# Fitting a minibinder to the β-sheet of a DUF2294 protein

A methionine extends its flexible, greasy side chain from a β-strand of our target, a DUF2294 family protein from an Actinomycetes bacterium. The strands around it offer leucines, isoleucines and threonines, and a 75-residue minibinder lays two helices across them. Every structure and binding effect described here comes from computation rather than measurement.

Target sequence: MPTTNQGARRADELRAISDAISRITRDGTGRGPVHARAIRDDDAVVVLLSGGLTKGEQSLVDDGRPDAVLALRREFQDLLRPEYVAAVEEITGRRVVTFMSTNTTMPDHAAEIFLLGDALEPAPDAG

Starting binder: DDDDDDDDDDDEDDDDEDEEIDEILAEMMEDAEPQLYRALKDSDDDGDDEEVEKEAKKELRKIFRLILEALKKFD

The predicted pose of the binder on its target:
């Protein structure tokens, strides 16, 4: 059986995470694509996203109102949180204990941060 | 006489990237720190602020390194 593919599985896992987060973000916000990169260690996953300011958001930043953009970004991150968490849990097999979002606007970056807890049981019969 | 030619401050280094990354990282960590502190405080309930703060610093260092690594690879 494929015992030597465990490093490849980790790389595929990270790519699956970044693809899922990027897709959820685009589908949920209608924003343009984010360039996403996932990285992790044993107990945390970070997905860094960039490139997502809309033209209106950029205008607010240029007008010296980045707080409005940050507040809106947080609303969308809160809205999308269940989908983000579910995707990470499903891909990693671990419970997400803490989800946090951080954001900058110059340049436009966001980090979606997932602290992992205990392994989830595979979808067993609840017996 | 020249054993330190690598560590001169004319270097360079580079690290124009480094300054931009430091700014981004500081801003992201400033945003993350209260969220993490709140999450740890809620899960612990006993209200020992010094212990929560110690645990938060440990987790923030982990998050810091992960974000830094991601930022360096993003370019």
């Amino acid at each position: 059986m494929p015992t030597t593919n465990q490093g490849a599985r980790r790389a595929d896992e990270l790519r699956a995470i970044s693809d899922a987060i990027s897709r959820i973000t685009r589908d949920g916000t209608g924003r343009g694509p984010v360039h996403a990169r996932a990285i992790r260690d044993d107990d945390a996953v970070v997905v860094l996203l960039s490139g997502g300011l809309t033209k209106g958001e950029q205008s607010l930043v240029d007008d010296g109102r980045p707080d409005a953009v940050l507040a809106l970004r947080r609303e969308f991150q809160d809205l999308l949180r269940p989908e983000y968490v579910a995707a990470v849990e499903e891909i990693t097999g671990r419970r997400v204990v803490t989800f946090m979002s951080t954001n900058t606007t110059m340049p436009d970056h966001a980090a979606e941060i997932f602290l992992l807890g205990d392994a989830l049981e595979p979808a067993p019969d609840a017996g | 006489d020249d054993d330190d030619d690598d560590d001169d401050d004319d270097d360079e280094d580079d690290d124009d990237e480094d300054e931009e990354i430091d700014e981004i990282l500081a801003e992201m960590m400033e945003d993350a720190e209260p969220q993490l502190y709140r999450a740890l405080k809620d899960s612990d309930d006993d209200g020992d602020d010094e212990e929560v703060e110690k645990e938060a610093k440990k987790e923030l260092r982990k998050i810091f390194r992960l974000i830094l690594e991601a930022l360096k690879k993003f370019d």

That methionine is target Met100, met by Gln35 and Leu36 of the binder's third helix. The fourth helix covers target Ile39, Val46 and Leu48. All substitutions are in the binder, and target residues are always identified as such.

## Round 1

Methionine 28 goes to serine and leucine 36 to phenylalanine. Met28 nestles among target Leu48, Thr102, His109 and Ala111, while Leu36 touches target Met100. The variant ranks far worse than the start and cannot be placed reliably on the target. Serine may leave a hollow, though either substitution could be responsible.

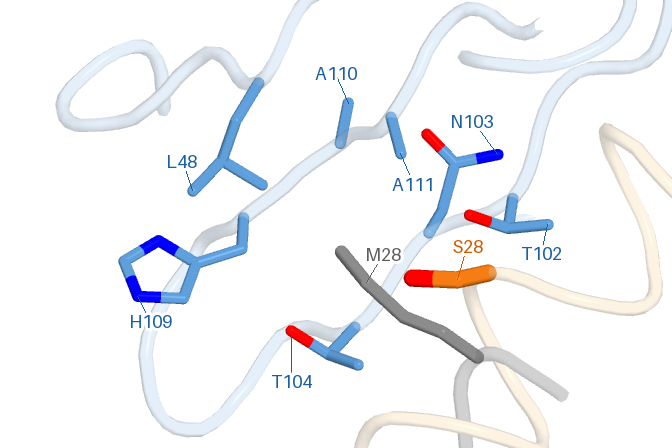
Methionine 28 to serine, overlaid on the earlier pose near target Leu48 and His109, with the old side chain gray, the new one orange and target residues blue. In every panel, a dashed line is a polar contact in that particular model; the discussion ignores those that don't recur across predictions.

## Round 2

Glutamate 27, which rests on target Thr104, changes to aspartate, and alanine 32, which grazes target Met100 and Thr102, to glycine. A large predicted loss follows, with no dependable binding geometry. Both replacements favor helices less, so the third helix may be destabilized.

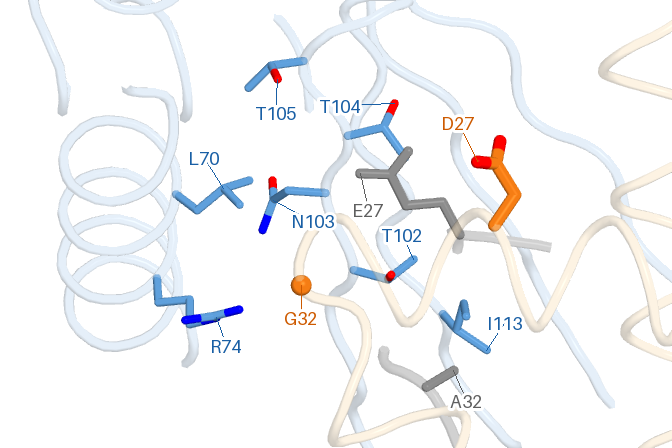
Glutamate 27 to aspartate and alanine 32 to glycine, near target Thr102 and Thr104.

## Round 3

Glutamate 27 to aspartate, beside target Thr104, now accompanies leucine 66 to phenylalanine. Leu66 lies against target Ile39, Asp41, Ala44 and Val46. This is a far poorer predicted binder, and its placement is uncertain. The rigid ring may be too bulky, but its effect cannot be separated from the aspartate's.

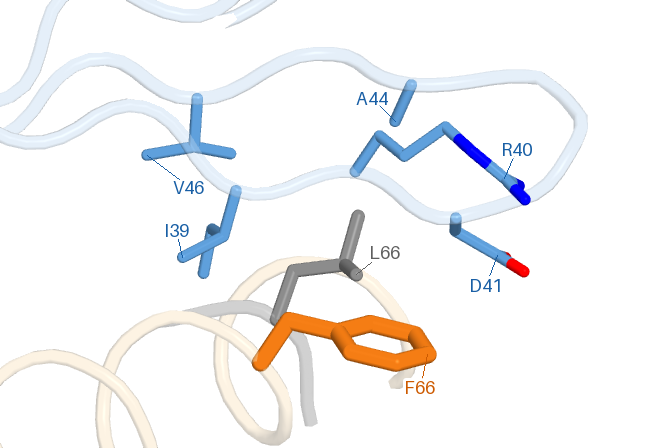
Leucine 66 to phenylalanine, beside target Ile39, Asp41 and Val46.

## Round 4

Alanine 32 changes to arginine and glutamate 59 to glutamine. Ala32 only brushes target Met100 and Thr102, as Glu59 does target Leu115. The design ranks worse. Its contacts cannot be trusted, but a long, charged arginine plausibly fits poorly beside the target's methionine.

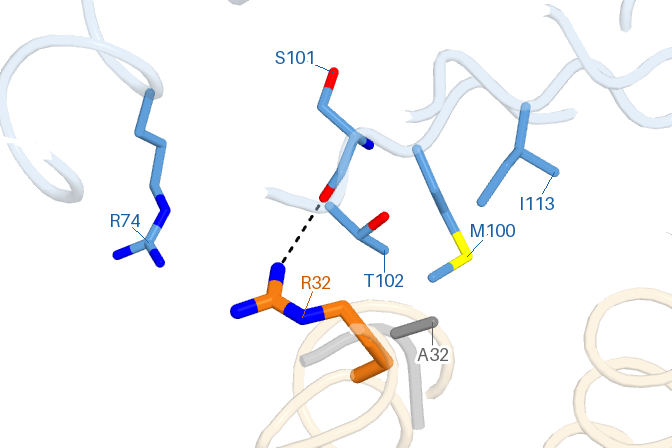
Alanine 32 to arginine, near target Met100, Thr102 and Ile113.

## Round 5

Alanine 32 goes to leucine and leucine 66 to alanine, altering the light touch on target Met100 and the broad contact around target Ile39 and Val46. The predicted gain is large, and this becomes the best design so far.

Leu32 packs against target Met100, Thr102 and Ile113, while Ala66 still reaches target Ile39 and Val46. Binder Asp31 moves its hydrogen bond from the backbone of target Asn103 to target Thr102. Leucine probably fills a hydrophobic gap and alanine may relieve crowding, but neither is tested alone.

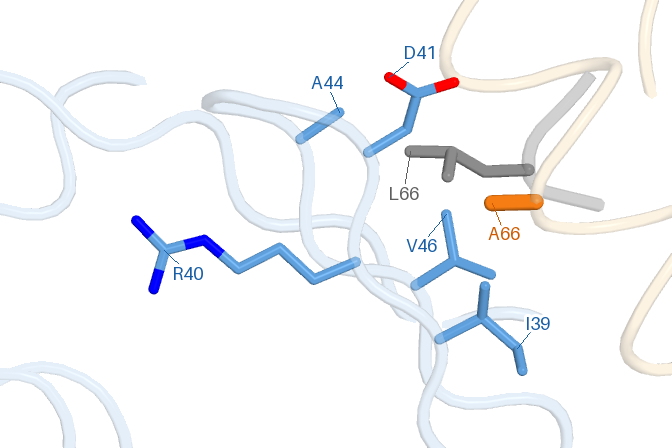
Leucine 66 to alanine, facing target Ile39 and Val46.

## Round 6

The substitutions are aspartate 11 to proline, leucine 36 to glutamine, alanine 66 to leucine and lysine 73 to glutamate. Asp11 sits in a loop with no lasting target contact. Leu36 meets target Met100, Ala66 target Ile39 and Val46, and Lys73 target Arg37. The combination ranks far worse.

Glu73 forms a salt bridge with target Arg37, but Gln36 leaves target Met100, and binder Leu32 loses target Ile113. The new charge pair apparently cannot make up for disrupted hydrophobic packing.

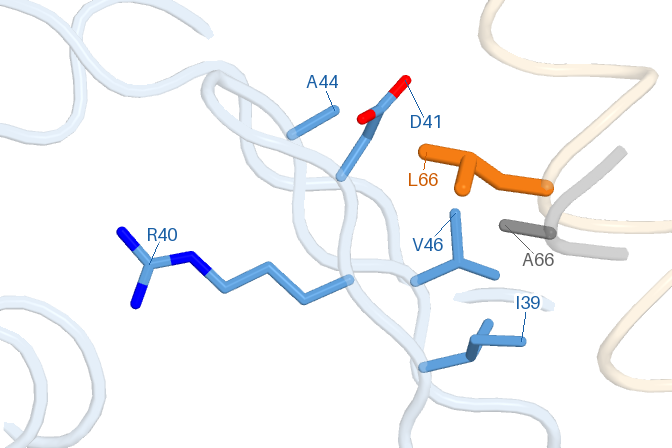
Alanine 66 to leucine, beside target Asp41 and Val46.

## Round 7

This round takes leucine 32 to phenylalanine, glutamate 69 to aspartate, alanine 70 to aspartate and phenylalanine 74 to glutamine. Leu32 sits by target Met100, Glu69 by target Ile39, and both Ala70 and Phe74 by target Arg37 and Leu48. Predicted binding falls sharply, and no convincing arrangement emerges. Pressing a charged Asp70 against target Leu48 is one of several possible causes.

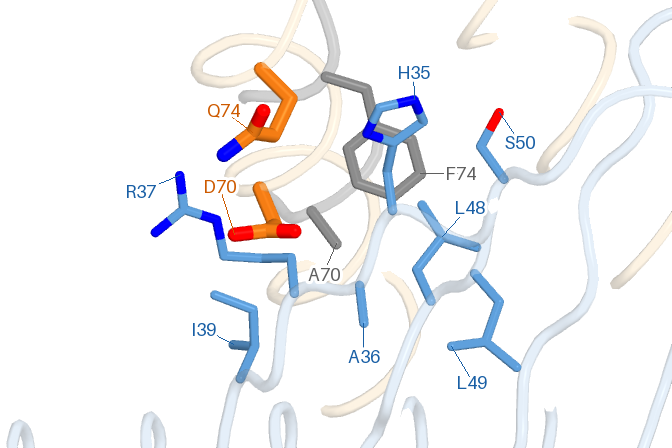
Phenylalanine 74 to glutamine and alanine 70 to aspartate, overlaid on the earlier pose near target Arg37 and Leu48.

## Round 8

Leucine 36 changes to glutamine and phenylalanine 74 to methionine. Leu36 covers target Met100, and Phe74 spreads across target His35, Arg37, Leu48 and His109. The result is a much poorer predicted binder, without a reliable pose. Polar glutamine may be an inadequate partner for the target's methionine, although the pair leaves the cause open.

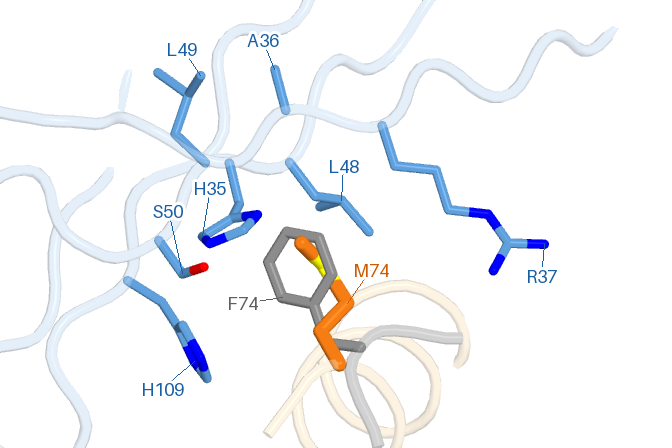
Phenylalanine 74 to methionine, among target His35, Arg37 and Leu48.

## Round 9

Leucine 36 to glutamine and phenylalanine 74 to methionine recur at those same patches, joined by glutamate 27 to isoleucine and glutamate 69 to glutamine. The glutamates touch target Thr104 and Ile39, respectively. This variant ranks far worse than the best design so far. Its position stays unresolved, so the additions evidently do not rescue the pair.

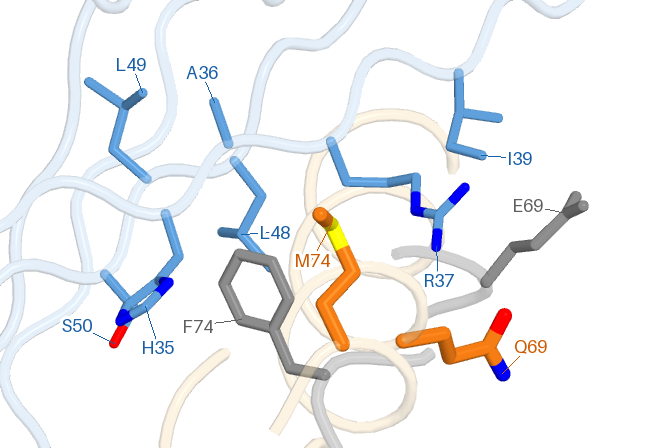
Phenylalanine 74 to methionine and glutamate 69 to glutamine, overlaid on the earlier pose near target Ile39 and Leu48.

## Round 10

Aspartate 4 goes to leucine, serine 43 to glutamine, glutamate 59 to asparagine and phenylalanine 74 to methionine. Asp4 and Ser43 lack persistent target contacts, Glu59 lies on target Leu115 near target Asp43, and Phe74 covers the patch around target Leu48. The design ranks better, and all four substitutions carry forward.

Gln43 hydrogen-bonds to target Thr98 and the backbone of target Val97. Asn59 keeps target Leu115 while removing a like-charge pairing, and either change could help. Met74 retains target His35 and Leu48. Its acceptance here points to Gln36 as the likelier problem in rounds 8 and 9.

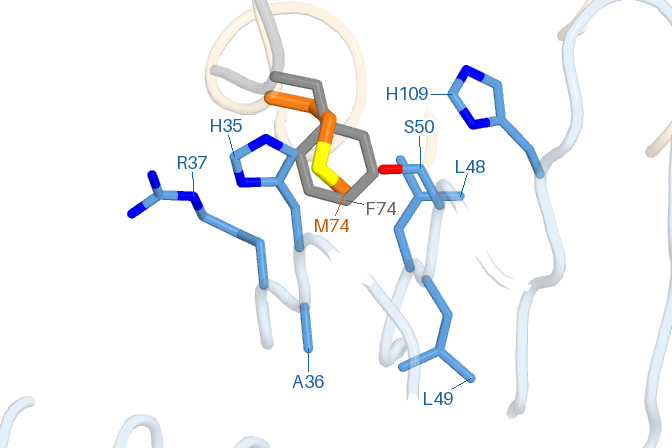
Phenylalanine 74 to methionine, with target His35, Leu48 and Ser50.

## Round 11

The substitutions are leucine 36 to phenylalanine, alanine 39 to glycine, glutamine 43 to glutamate and arginine 65 to lysine. Leu36 contacts target Met100, and Gln43 bonds to target Val97 and Thr98. Ala39 and Arg65 skim target Thr98 and Asp41, respectively. The predicted loss is large.

Phe36 and Lys65 keep their predecessors' partners, but Gly39 and Glu43 disengage. Lost hydrogen bonds and a more flexible helix are plausible causes.

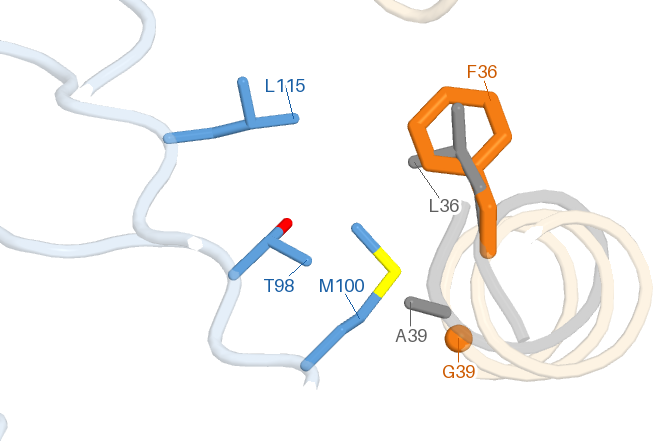
Leucine 36 to phenylalanine and alanine 39 to glycine, near target Thr98 and Met100.

## Round 12

Glutamate 27, on target Thr104, changes to tryptophan, and leucine 36, on target Met100, to asparagine. The variant ranks far worse and finds no trustworthy placement. A polar residue at binder position 36 is again suspect, though tryptophan's bulk may contribute.

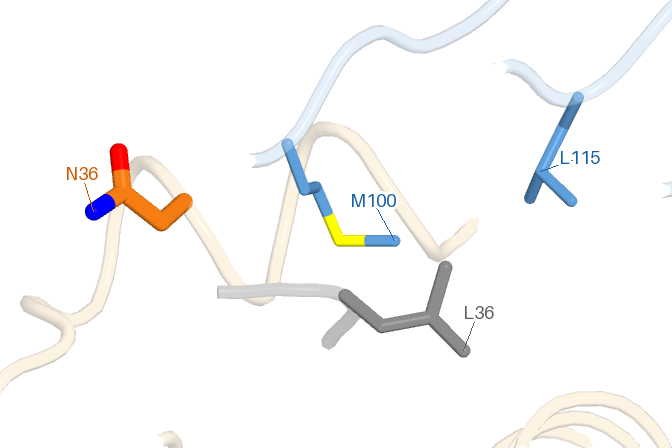
Leucine 36 to asparagine, overlaid on the earlier pose beside target Met100 and Leu115.

## Round 13

Aspartate 31 goes to serine and leucine 71 to threonine. Asp31 both packs against and hydrogen-bonds to target Thr102, while Leu71 touches target Leu48 and His109. This is a far poorer predicted binder.

Ser31 keeps only the hydrogen bond, and Thr71 loses target His109. The shorter side chains probably cover the sheet less well, despite a new salt bridge between binder Arg65 and target Asp41.

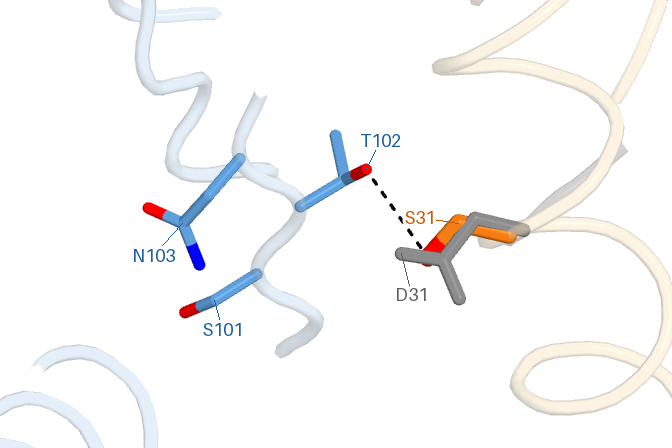
Aspartate 31 to serine, beside target Ser101, Thr102 and Asn103.

## Round 14

Glutamate 20 changes to threonine and lysine 72 to isoleucine. Glu20, in a loop, just reaches target Pro107, while Lys72 has no regular target partner. A predicted gain results, and both substitutions are kept.

Neither new residue holds the target, so direct contacts do not explain the gain. However, binder Asp18 now packs against target Met106 and Pro107, and binder Glu19 makes a backbone-to-backbone hydrogen bond with target Met106. The loop may have settled into a closer fit.

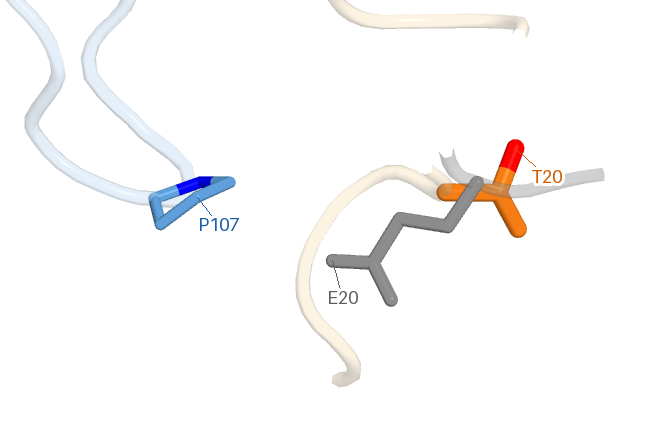
Glutamate 20 to threonine, near target Pro107.

## Round 15

Aspartate 16 goes to leucine and methionine 28 to leucine. Asp16 has no stable target contact, whereas Met28 reaches target Thr102, Thr104, His109 and Ala111. The design ranks worse.

Leu16 remains unengaged, and Leu28 picks up target Asn103 but loses target His109 and Ala111. Branched leucine seems unable to match methionine's flexible reach.

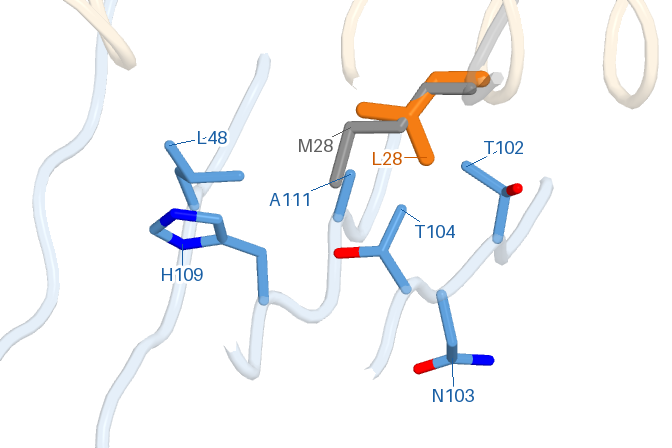
Methionine 28 to leucine, among target Thr102, His109 and Ala111.

## Round 16

Aspartate 18, against target Met106 and Pro107, changes to phenylalanine, and lysine 73, against target Arg37, to glutamine. Predicted binding is essentially unchanged, so neither is adopted. Phe18 keeps only target Met106, while Gln73 adds a hydrogen bond to target Arg37. The effects may cancel, or both may be small.

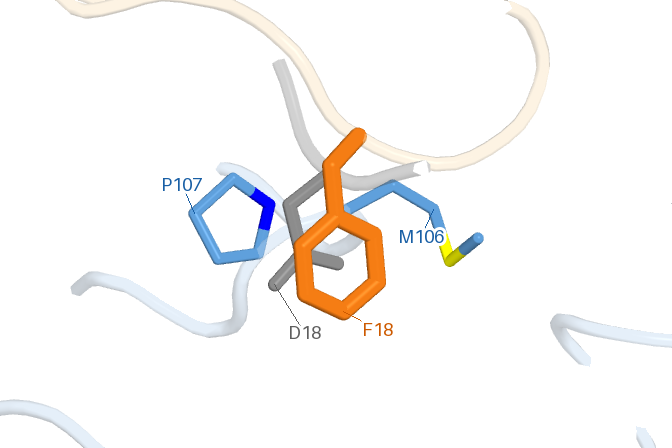
Aspartate 18 to phenylalanine, beside target Met106 and Pro107.

## What this target wants

The best design overall comes from round 14. It combines the substitutions of rounds 5, 10 and 14, ranks far better than the start and has a confidently predicted interface.

Final binder: DDDLDDDDDDDEDDDDEDETIDEILAEMMEDLEPQLYRALKDQDDDGDDEEVEKEAKKNLRKIFRAILEALIKMD

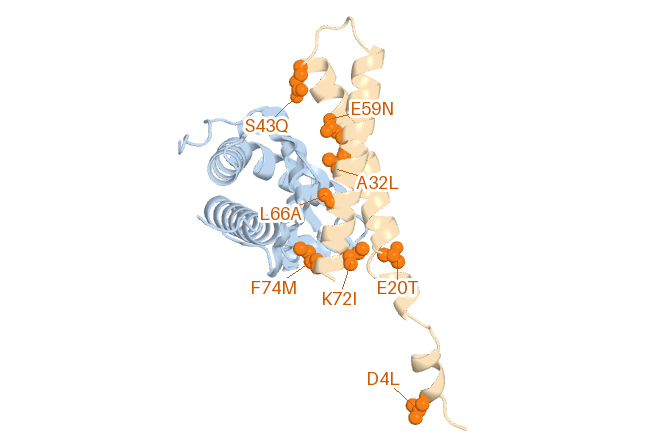
The final complex, with the target pale blue, the binder pale orange and side chains that differ from the start as orange spheres.

The predictions favor a hydrophobic stripe on the binder's third helix: flexible Met28 reaching target His109 and Ala111, and leucines at 32 and 36 against target Met100. On the fourth helix they favor small alanines at 66 and 70 among the larger Ile63, Ile67 and Leu71, with methionine or phenylalanine at 74.

Polar groups border this core. Binder Asp31 pairs with target Thr102 and Arg74, Gln43 with target Thr98, and Lys62 and Arg65 with the target's acidic stretch from Asp41 to Asp43. A neutral residue at binder position 59 appears to suit that stretch too.

Because the substitutions come in groups, these preferences remain inferences. The predictions argue against polar residues at binder position 36, shorter side chains at 28, 31 or 71, bulk at 66, charge at 32 or 70, and glycine within the contacting helices.